The binder covers a largely hydrophobic stretch of helix on the preprotein translocase subunit SecB from Eubacteriales, together with a neighboring strand and loops that offer backbone groups for hydrogen bonding. It is a 63-residue minibinder, with two helices joined by a loop. Every complex described here is a computed model, and every binding outcome is a prediction drawn from it rather than a measurement.

Target sequence: MISLPVIPLLPDLQKRRINEMNPQDKDIRSVLSIKHFIFNSITFERIGFRNDSQELPTSFSVNVEKQGENNYIVTLDVNVEKKGEFKTDISISGYCEIDDNHPQLDTILRVNAPAILFPYVRAQLSLLTAQPEMSPIVLPVVNFQKIYEHSKENAAEN

Starting binder: HELTEEEREQLEMIINIHLDNLEKSIDDFKSGKINMPPGAFADVVEISFEWLENSVQGFLDSV

Predicted structure:
Amino acid sequence: MISLPVIPLLPDLQKRRINEMNPQDKDIRSVLSIKHFIFNSITFERIGFRNDSQELPTSFSVNVEKQGENNYIVTLDVNVEKKGEFKTDISISGYCEIDDNHPQLDTILRVNAPAILFPYVRAQLSLLTAQPEMSPIVLPVVNFQKIYEHSKENAAEN
Amino acid sequence: HELTEEEREQLEMIINIHLDNLEKSIDDFKSGKINMPPGAFADVVEISFEWLENSVQGFLDSV
């Protein structure tokens, strides 16, 4: 049984169920389906004891590789370092199916697919940092759409 | 700040992409295809809702 930790999640679940009763998304064409995913690699290095540093440098990168007709591999690489305490690298790939001709193909693969994979990266990080003398870590929510828009603008300018 | 029909359709597509894949993940967890401690998977579900909300807000901010 999944027990909600607090009351606030219930209204969002109700909204989700309303949308699940409406198949309009399927009528637009090509819904993203992540058929399966794997962690390619997980590396973790303990540097020292828990400390009071508030700096938590993180980096994210997204790679999209076409695997054949209507099939793509979306890879999300996450690097996290807490200075003096630990560093870790987590790589996850989603095997995605989406119509090659979808008008928003690139956006869906570079924004929505990584956003679906990221919760697993965060869960993995929580498990890795569940150790004696180590700080609990909460990764910030990343806006992949904004990152994608800036990457597209920079490519157009050089 | 009224959404066009195309923007409304795109918003619905975004919502349904996230919900459809979360439903599949829940099914895979129940069947054992996703092997992880129940507490960790509960975190996945919670975070997935946070990201759905963030994705919706990001779209709305961009229009």

The binder's first helix runs past target Gln104, Ile108 and Asn112 and along the segment from Val31 to Lys35. Its loop rests on target Phe37 and Tyr120, and its second helix crosses target Pro119, Arg122 and Val141. Each candidate carries a mutation in the binder and is compared with the template, the best design so far.

The first candidate carries Asp20→Phe, at a first-helix position with no lasting contact with the target. It ranks far worse and is set aside. The model cannot place this binder reliably, so contacts do not explain the loss, although trading a charged side chain for an aromatic ring so near the interface may disturb docking.

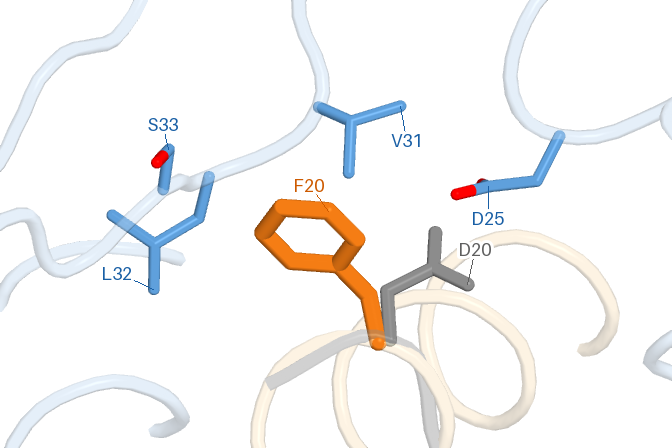
Asp20→Phe is overlaid on the template's pose near target Asp25, Val31, Leu32 and Ser33, with the old side chain gray, the new one orange and target residues blue. Dashes in these pictures mark polar contacts in a single prediction; the text follows the consensus of the predictions, so the two can differ.

Lys24→Asn shortens a first-helix residue that lies against target Lys35 and hydrogen-bonds to its backbone. Computed binding drops sharply, and the template stays. No dependable bound arrangement emerges. Asparagine can donate hydrogen bonds, but probably lacks the reach to replace lysine here.

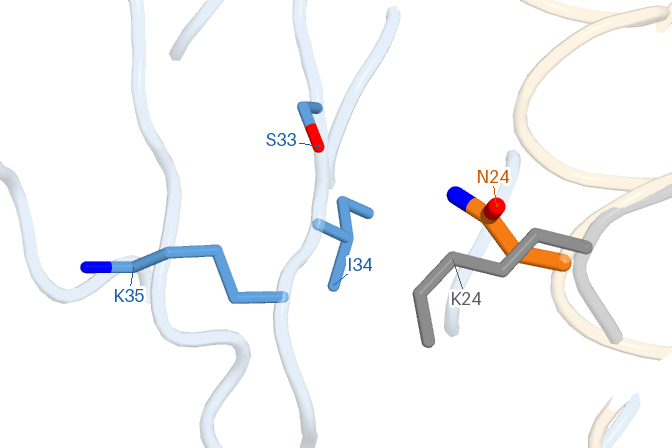
Lys24→Asn is overlaid on the template's pose beside target Ser33, Ile34 and Lys35.

Phe59→Met alters a residue late in the second helix that makes no regular contact with the target. The modelled interaction gets stronger, and this candidate becomes the template. Met59 has no regular contact either, but the binder shifts. Its His18 now packs against target Asn112, and its Glu50 against target Val141. Binder Trp51 gives up packing on target Phe118, Val142 and Phe144 and gains a hydrogen bond to the Val142 backbone. The benefit appears indirect, perhaps because flexible methionine lets the helices settle differently.

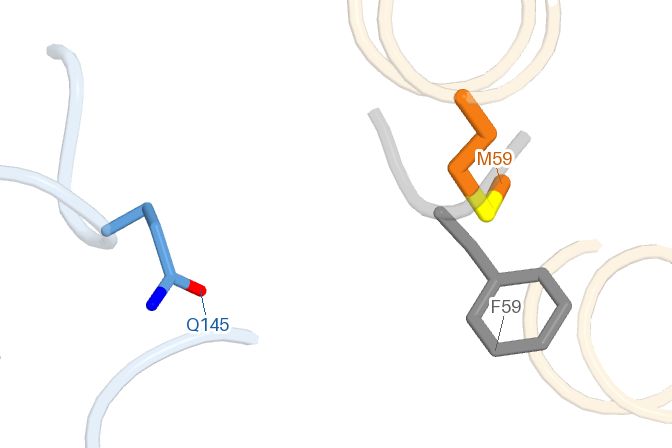
Phe59→Met is shown with target Gln145.

In the second helix, Asn54→Leu replaces a side chain that only grazes target Val141. The ranking is essentially unchanged, so Asn54 is kept. Leucine does rest against Val141, but this added hydrophobic contact seems to be worth little.

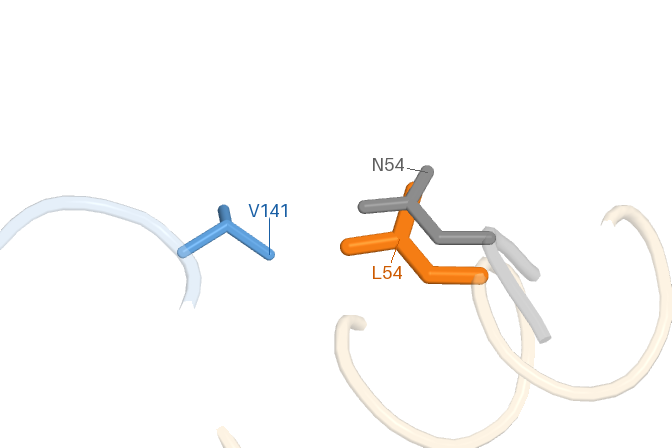
Asn54→Leu is shown beside target Val141.

Trp51→Tyr changes the residue that now lies on target Val111, Ala115 and Val141 and bonds to the Val142 backbone. This candidate ranks worse and is dropped. Tyrosine keeps the hydrogen bond, leaves Val111 and reaches target Phe118, Pro119 and Phe144. The binder moves, however, and its His18 no longer packs against target Asn112 and Ile116. Accommodating the new ring may cost more along the first helix than it returns locally.

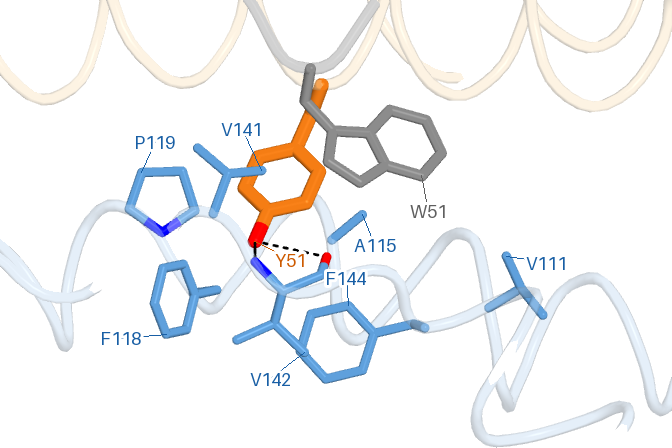
Trp51→Tyr is shown among target Val111, Ala115, Phe118, Pro119, Val141, Val142 and Phe144.

Ile17→Val trims a carbon from a first-helix side chain nestled among target Val31, Leu32 and Ile108. The modelled interaction becomes much weaker, and isoleucine stays. The variant has no reliable docking position, which suggests that this hydrophobic patch needs to be filled closely.

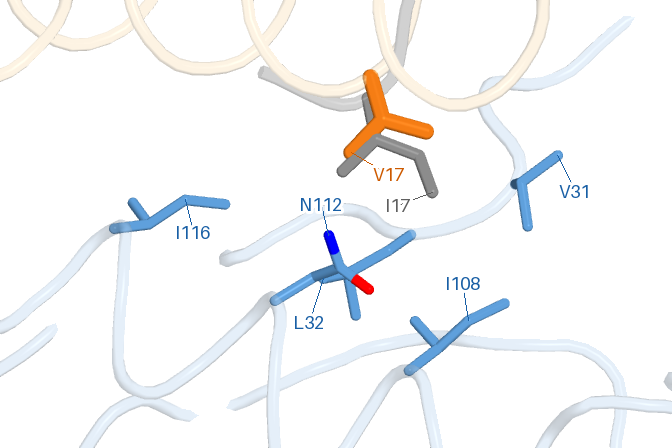
Ile17→Val is overlaid on the template's pose near target Val31, Leu32 and Ile108.

In the binder's loop, Lys33→Arg exchanges a residue that just brushes target Lys35. Computed binding falls steeply, and the mutation is discarded. The model finds no convincing placement for the binder. With the charge preserved and the original contact so slight, the cause is unclear.

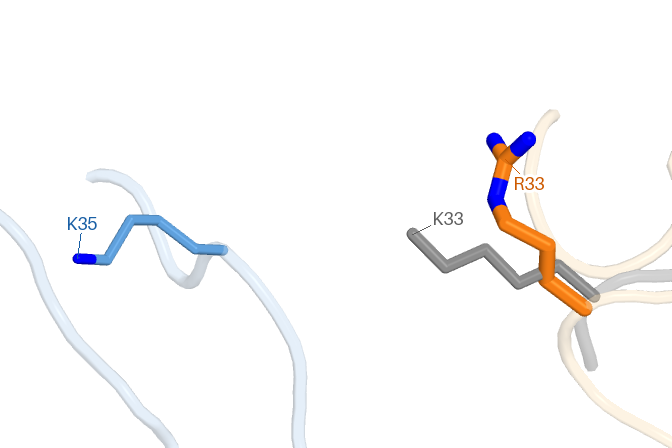
Lys33→Arg is overlaid on the template's pose next to target Lys35.

His18→Asn replaces a first-helix ring that hydrogen-bonds to target Asn112 and lies against both Asn112 and Ile116. The candidate ranks far worse, so histidine is retained. Asparagine only skims Ile116, and the binder shifts, parting its Ile17 from target Ile108 and breaking the bond between its Trp51 and target Val142. Histidine probably supplies a combination of polarity and packing surface that the smaller amide cannot.

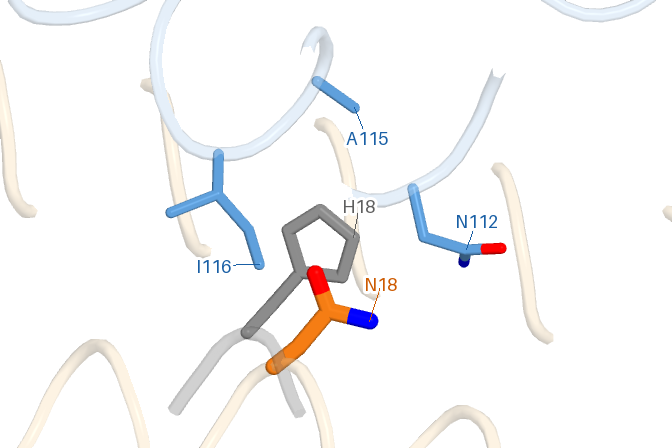
His18→Asn is shown with target Asn112, Ala115 and Ile116.

Lys24→His returns to the binder lysine that lies along target Lys35 and bonds to its backbone. The modelled interaction weakens greatly, leaving the template as it is. As with asparagine, no trustworthy complex results. Both replacements are shorter than lysine and largely uncharged, so length, positive charge or both may matter.

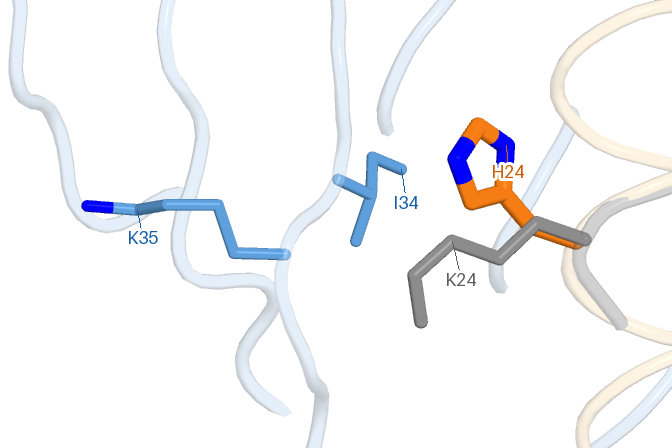
Lys24→His is overlaid on the template's pose beside target Ile34 and Lys35.

Trp51→Gln puts an amide in place of the ring that contacts target Val111, Ala115 and Val141 and bonds to the Val142 backbone. Computed binding goes up sharply, and the mutation joins Met59 in the template. Glutamine keeps the backbone bond and fits against target Phe118, Pro119 and Val141. Binder Ala40 and Phe41 gain contact with target Leu127 and Tyr120 respectively, and binder Glu50 forms a salt bridge with target Arg122, although binder His18 loses its packing on target Asn112. Tyrosine makes similar local contacts, so glutamine's advantage likely lies in being slim and flexible enough to let the whole second helix seat well.

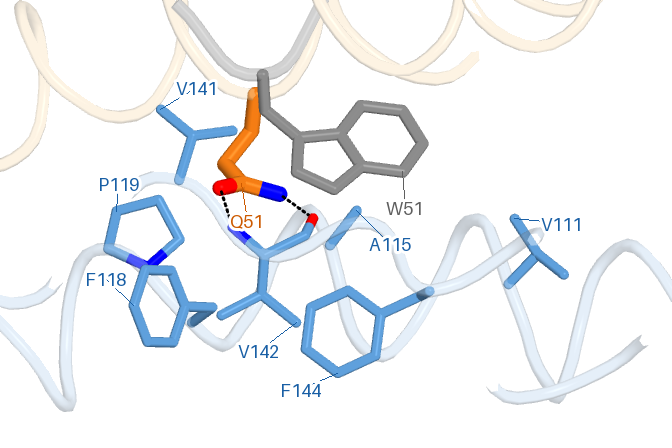
Trp51→Gln is shown among target Val111, Ala115, Phe118, Pro119, Val141, Val142 and Phe144.

Glu12→Tyr changes a first-helix residue with no persistent partner on the target. The ranking hardly moves, and glutamate stays. Tyrosine finds no partner either. The hydrogen bond from binder Gln10 to target Gln104 disappears, a hint that it contributes little.

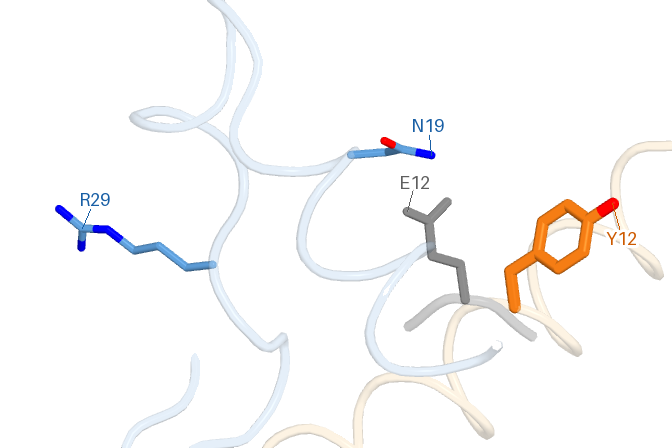
Glu12→Tyr is shown with target Asn19 and Arg29.

Glu53→Asp shortens an acidic second-helix residue that has no stable hold on the target. Computed binding stays about level, and the mutation is not adopted. Aspartate keeps the charge and is equally unengaged, which probably explains the indifference.

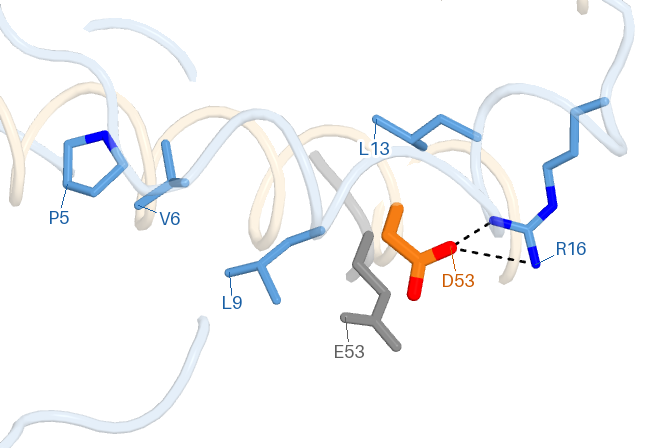
Glu53→Asp is shown with target Pro5, Val6, Leu9, Leu13 and Arg16.

Ile47→Ser places a small polar residue where the second helix presses on target Phe118, Pro119 and Arg122. This candidate ranks better and becomes the template. Serine still touches Pro119 and Arg122, while binder Asp43 gains a salt bridge to that arginine and binder Gln51 reaches target Ala115. Removing bulk plausibly gives the arginine room to pair with the binder's acidic residues.

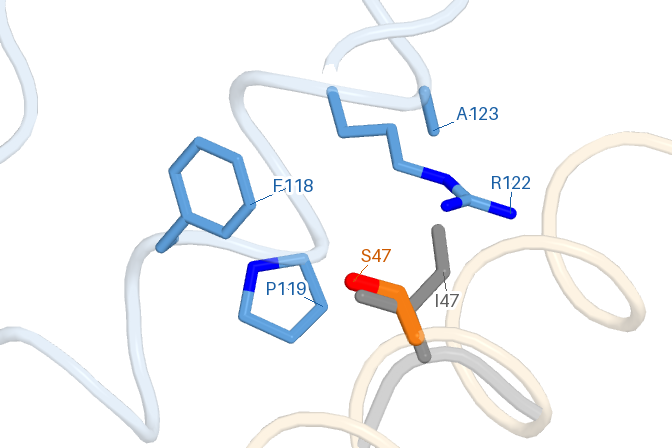
Ile47→Ser is shown against target Phe118, Pro119, Arg122 and Ala123.

Ile17→Gln introduces an amide at the position held among target Val31, Leu32 and Ile108. The modelled interaction gets far weaker, and the candidate is rejected. Of those partners, glutamine keeps only Leu32. Binder Asp20 gains a hydrogen bond to target Ser30, but binder His18 loses its bond to target Asn112, and binder Ile15 and Glu50 come away from target Leu13 and Val141 respectively. Taken with the valine result, this points to a need for both adequate size and hydrophobicity.

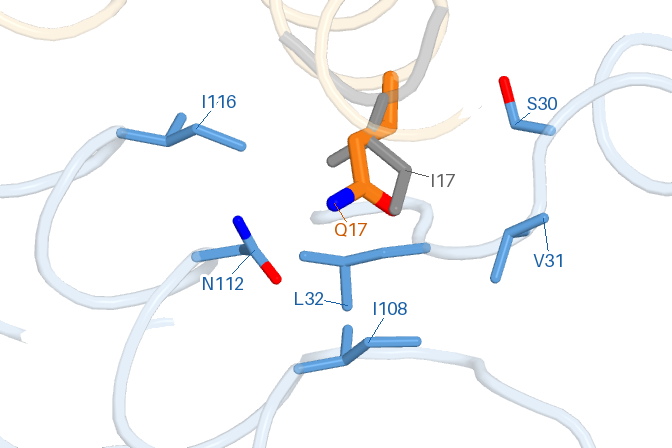
Ile17→Gln is shown with target Ser30, Val31, Leu32, Ile108 and Asn112.

Asn16→Trp enlarges a first-helix residue that does not consistently touch the target. Computed binding is much the same, so asparagine remains. The indole leans on target Arg29, while binder Ile15 loses contact with target Leu13. These changes may cancel, or both may be minor.

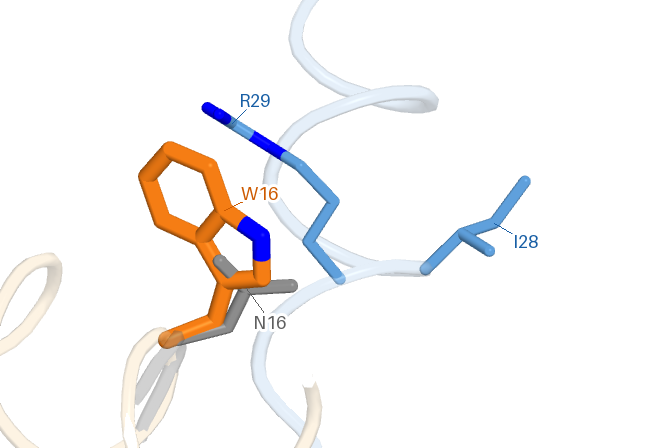
Asn16→Trp is shown beside target Ile28 and Arg29.

Glu53→Asp comes up again, now in the template containing Ser47, where the glutamate still lacks a regular target partner. The candidate ranks about equally and is not kept. Aspartate again makes no lasting contact, suggesting that side-chain length matters little here in either background.

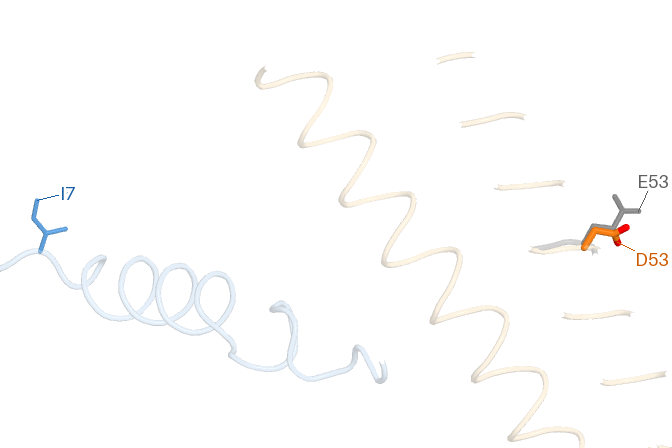
Glu53→Asp is shown with target Ile7.

Pro38→Glu alters the start of the second helix, where proline sits clear of the target. The modelled interaction is little changed, and the template stands. Glutamate also stays clear. A salt bridge appears elsewhere, between binder Asp20 and target Arg17, but brings no evident benefit, perhaps because water competes for those charges.

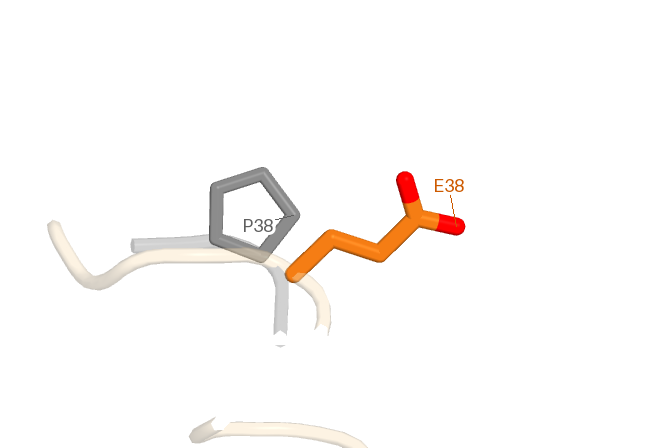
Pro38→Glu is shown with no target residue close enough to be drawn.

Ile26→Val pares down a first-helix residue without sustained target contact. The ranking holds roughly steady, and isoleucine is retained. Valine likewise does not engage the target, and binder Ile15 again loses its touch on target Leu13, a contact that appears dispensable.

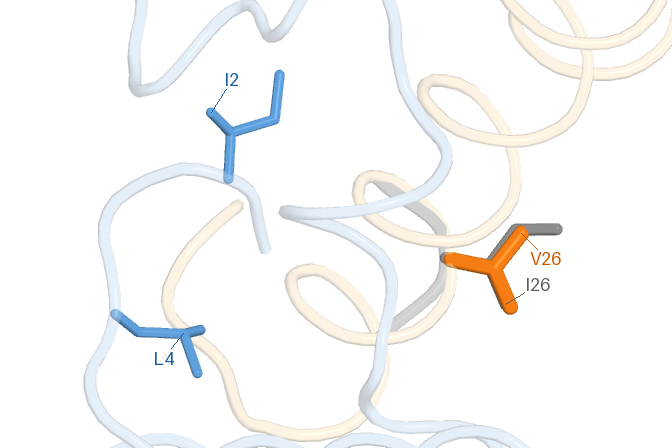
Ile26→Val is shown with target Ile2 and Leu4.

Gln10→Leu replaces the first-helix amide that hydrogen-bonds to target Gln104. Computed binding shows no real change, and glutamine stays. Leucine rests against Gln104 instead, as does binder Met13, so this edge of the interface seems to accept either polar or nonpolar contact.

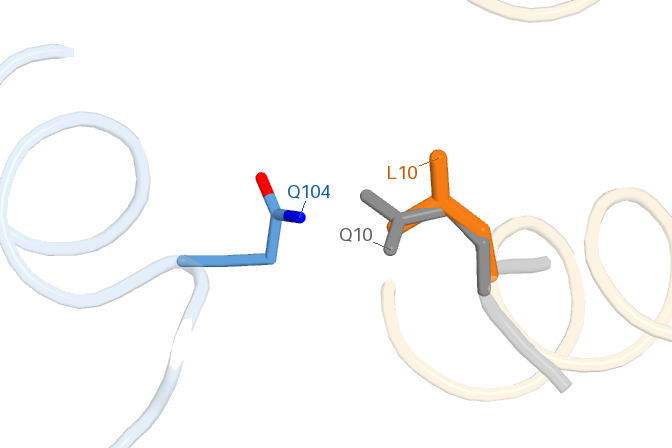
Gln10→Leu is shown beside target Gln104.

The best design combines Phe59→Met, Trp51→Gln and Ile47→Ser. It ranks far better than the starting binder, and its interface is predicted with confidence.

Final binder: HELTEEEREQLEMIINIHLDNLEKSIDDFKSGKINMPPGAFADVVESSFEQLENSVQGMLDSV

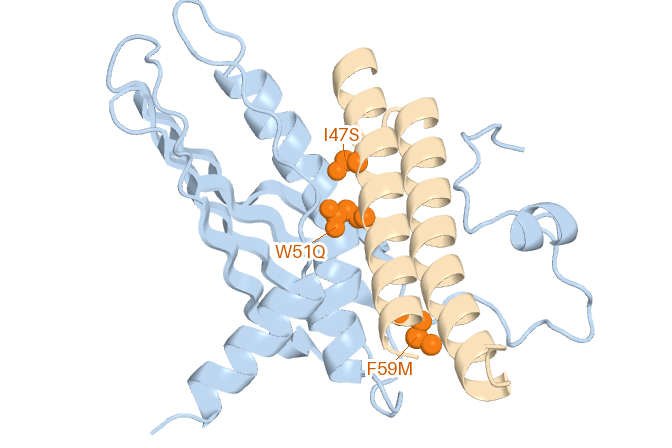
The whole final complex is shown with the target pale blue, the binder pale orange and the side chains that differ from the start as orange spheres.

On the binder's first helix, the predictions favor a full-sized hydrophobic residue, Ile17, against target Val31, Leu32 and Ile108; a hydrogen-bonding ring, His18, at target Asn112 and Ile116; and a long, positively charged donor, Lys24, at the backbone of target Lys35. Every replacement tried at these positions sharply lowers computed binding. Binder Asn21 bonds to the backbone of target Leu32 and Ile34, and binder Ser25, Ile34, Met36 and Val44 gather around target Tyr120, though no candidate tests their importance.

On the second helix, the predictions favor slimmer, polar side chains: Gln51 to reach the backbone of target Val142, and Ser47 beside target Arg122, which pairs with binder Asp43, Glu46 and Glu50. Met59 appears to help indirectly. Bulkier choices, namely tryptophan or tyrosine at binder position 51 and isoleucine at 47, fare less well. Asp20→Phe and Lys33→Arg are also best avoided, and show that a residue with little direct contact is not necessarily free to change. Extra packing at binder positions 10, 16 and 54 brings no clear predicted gain; the models respond most to an intact first-helix core and a second helix with room to settle.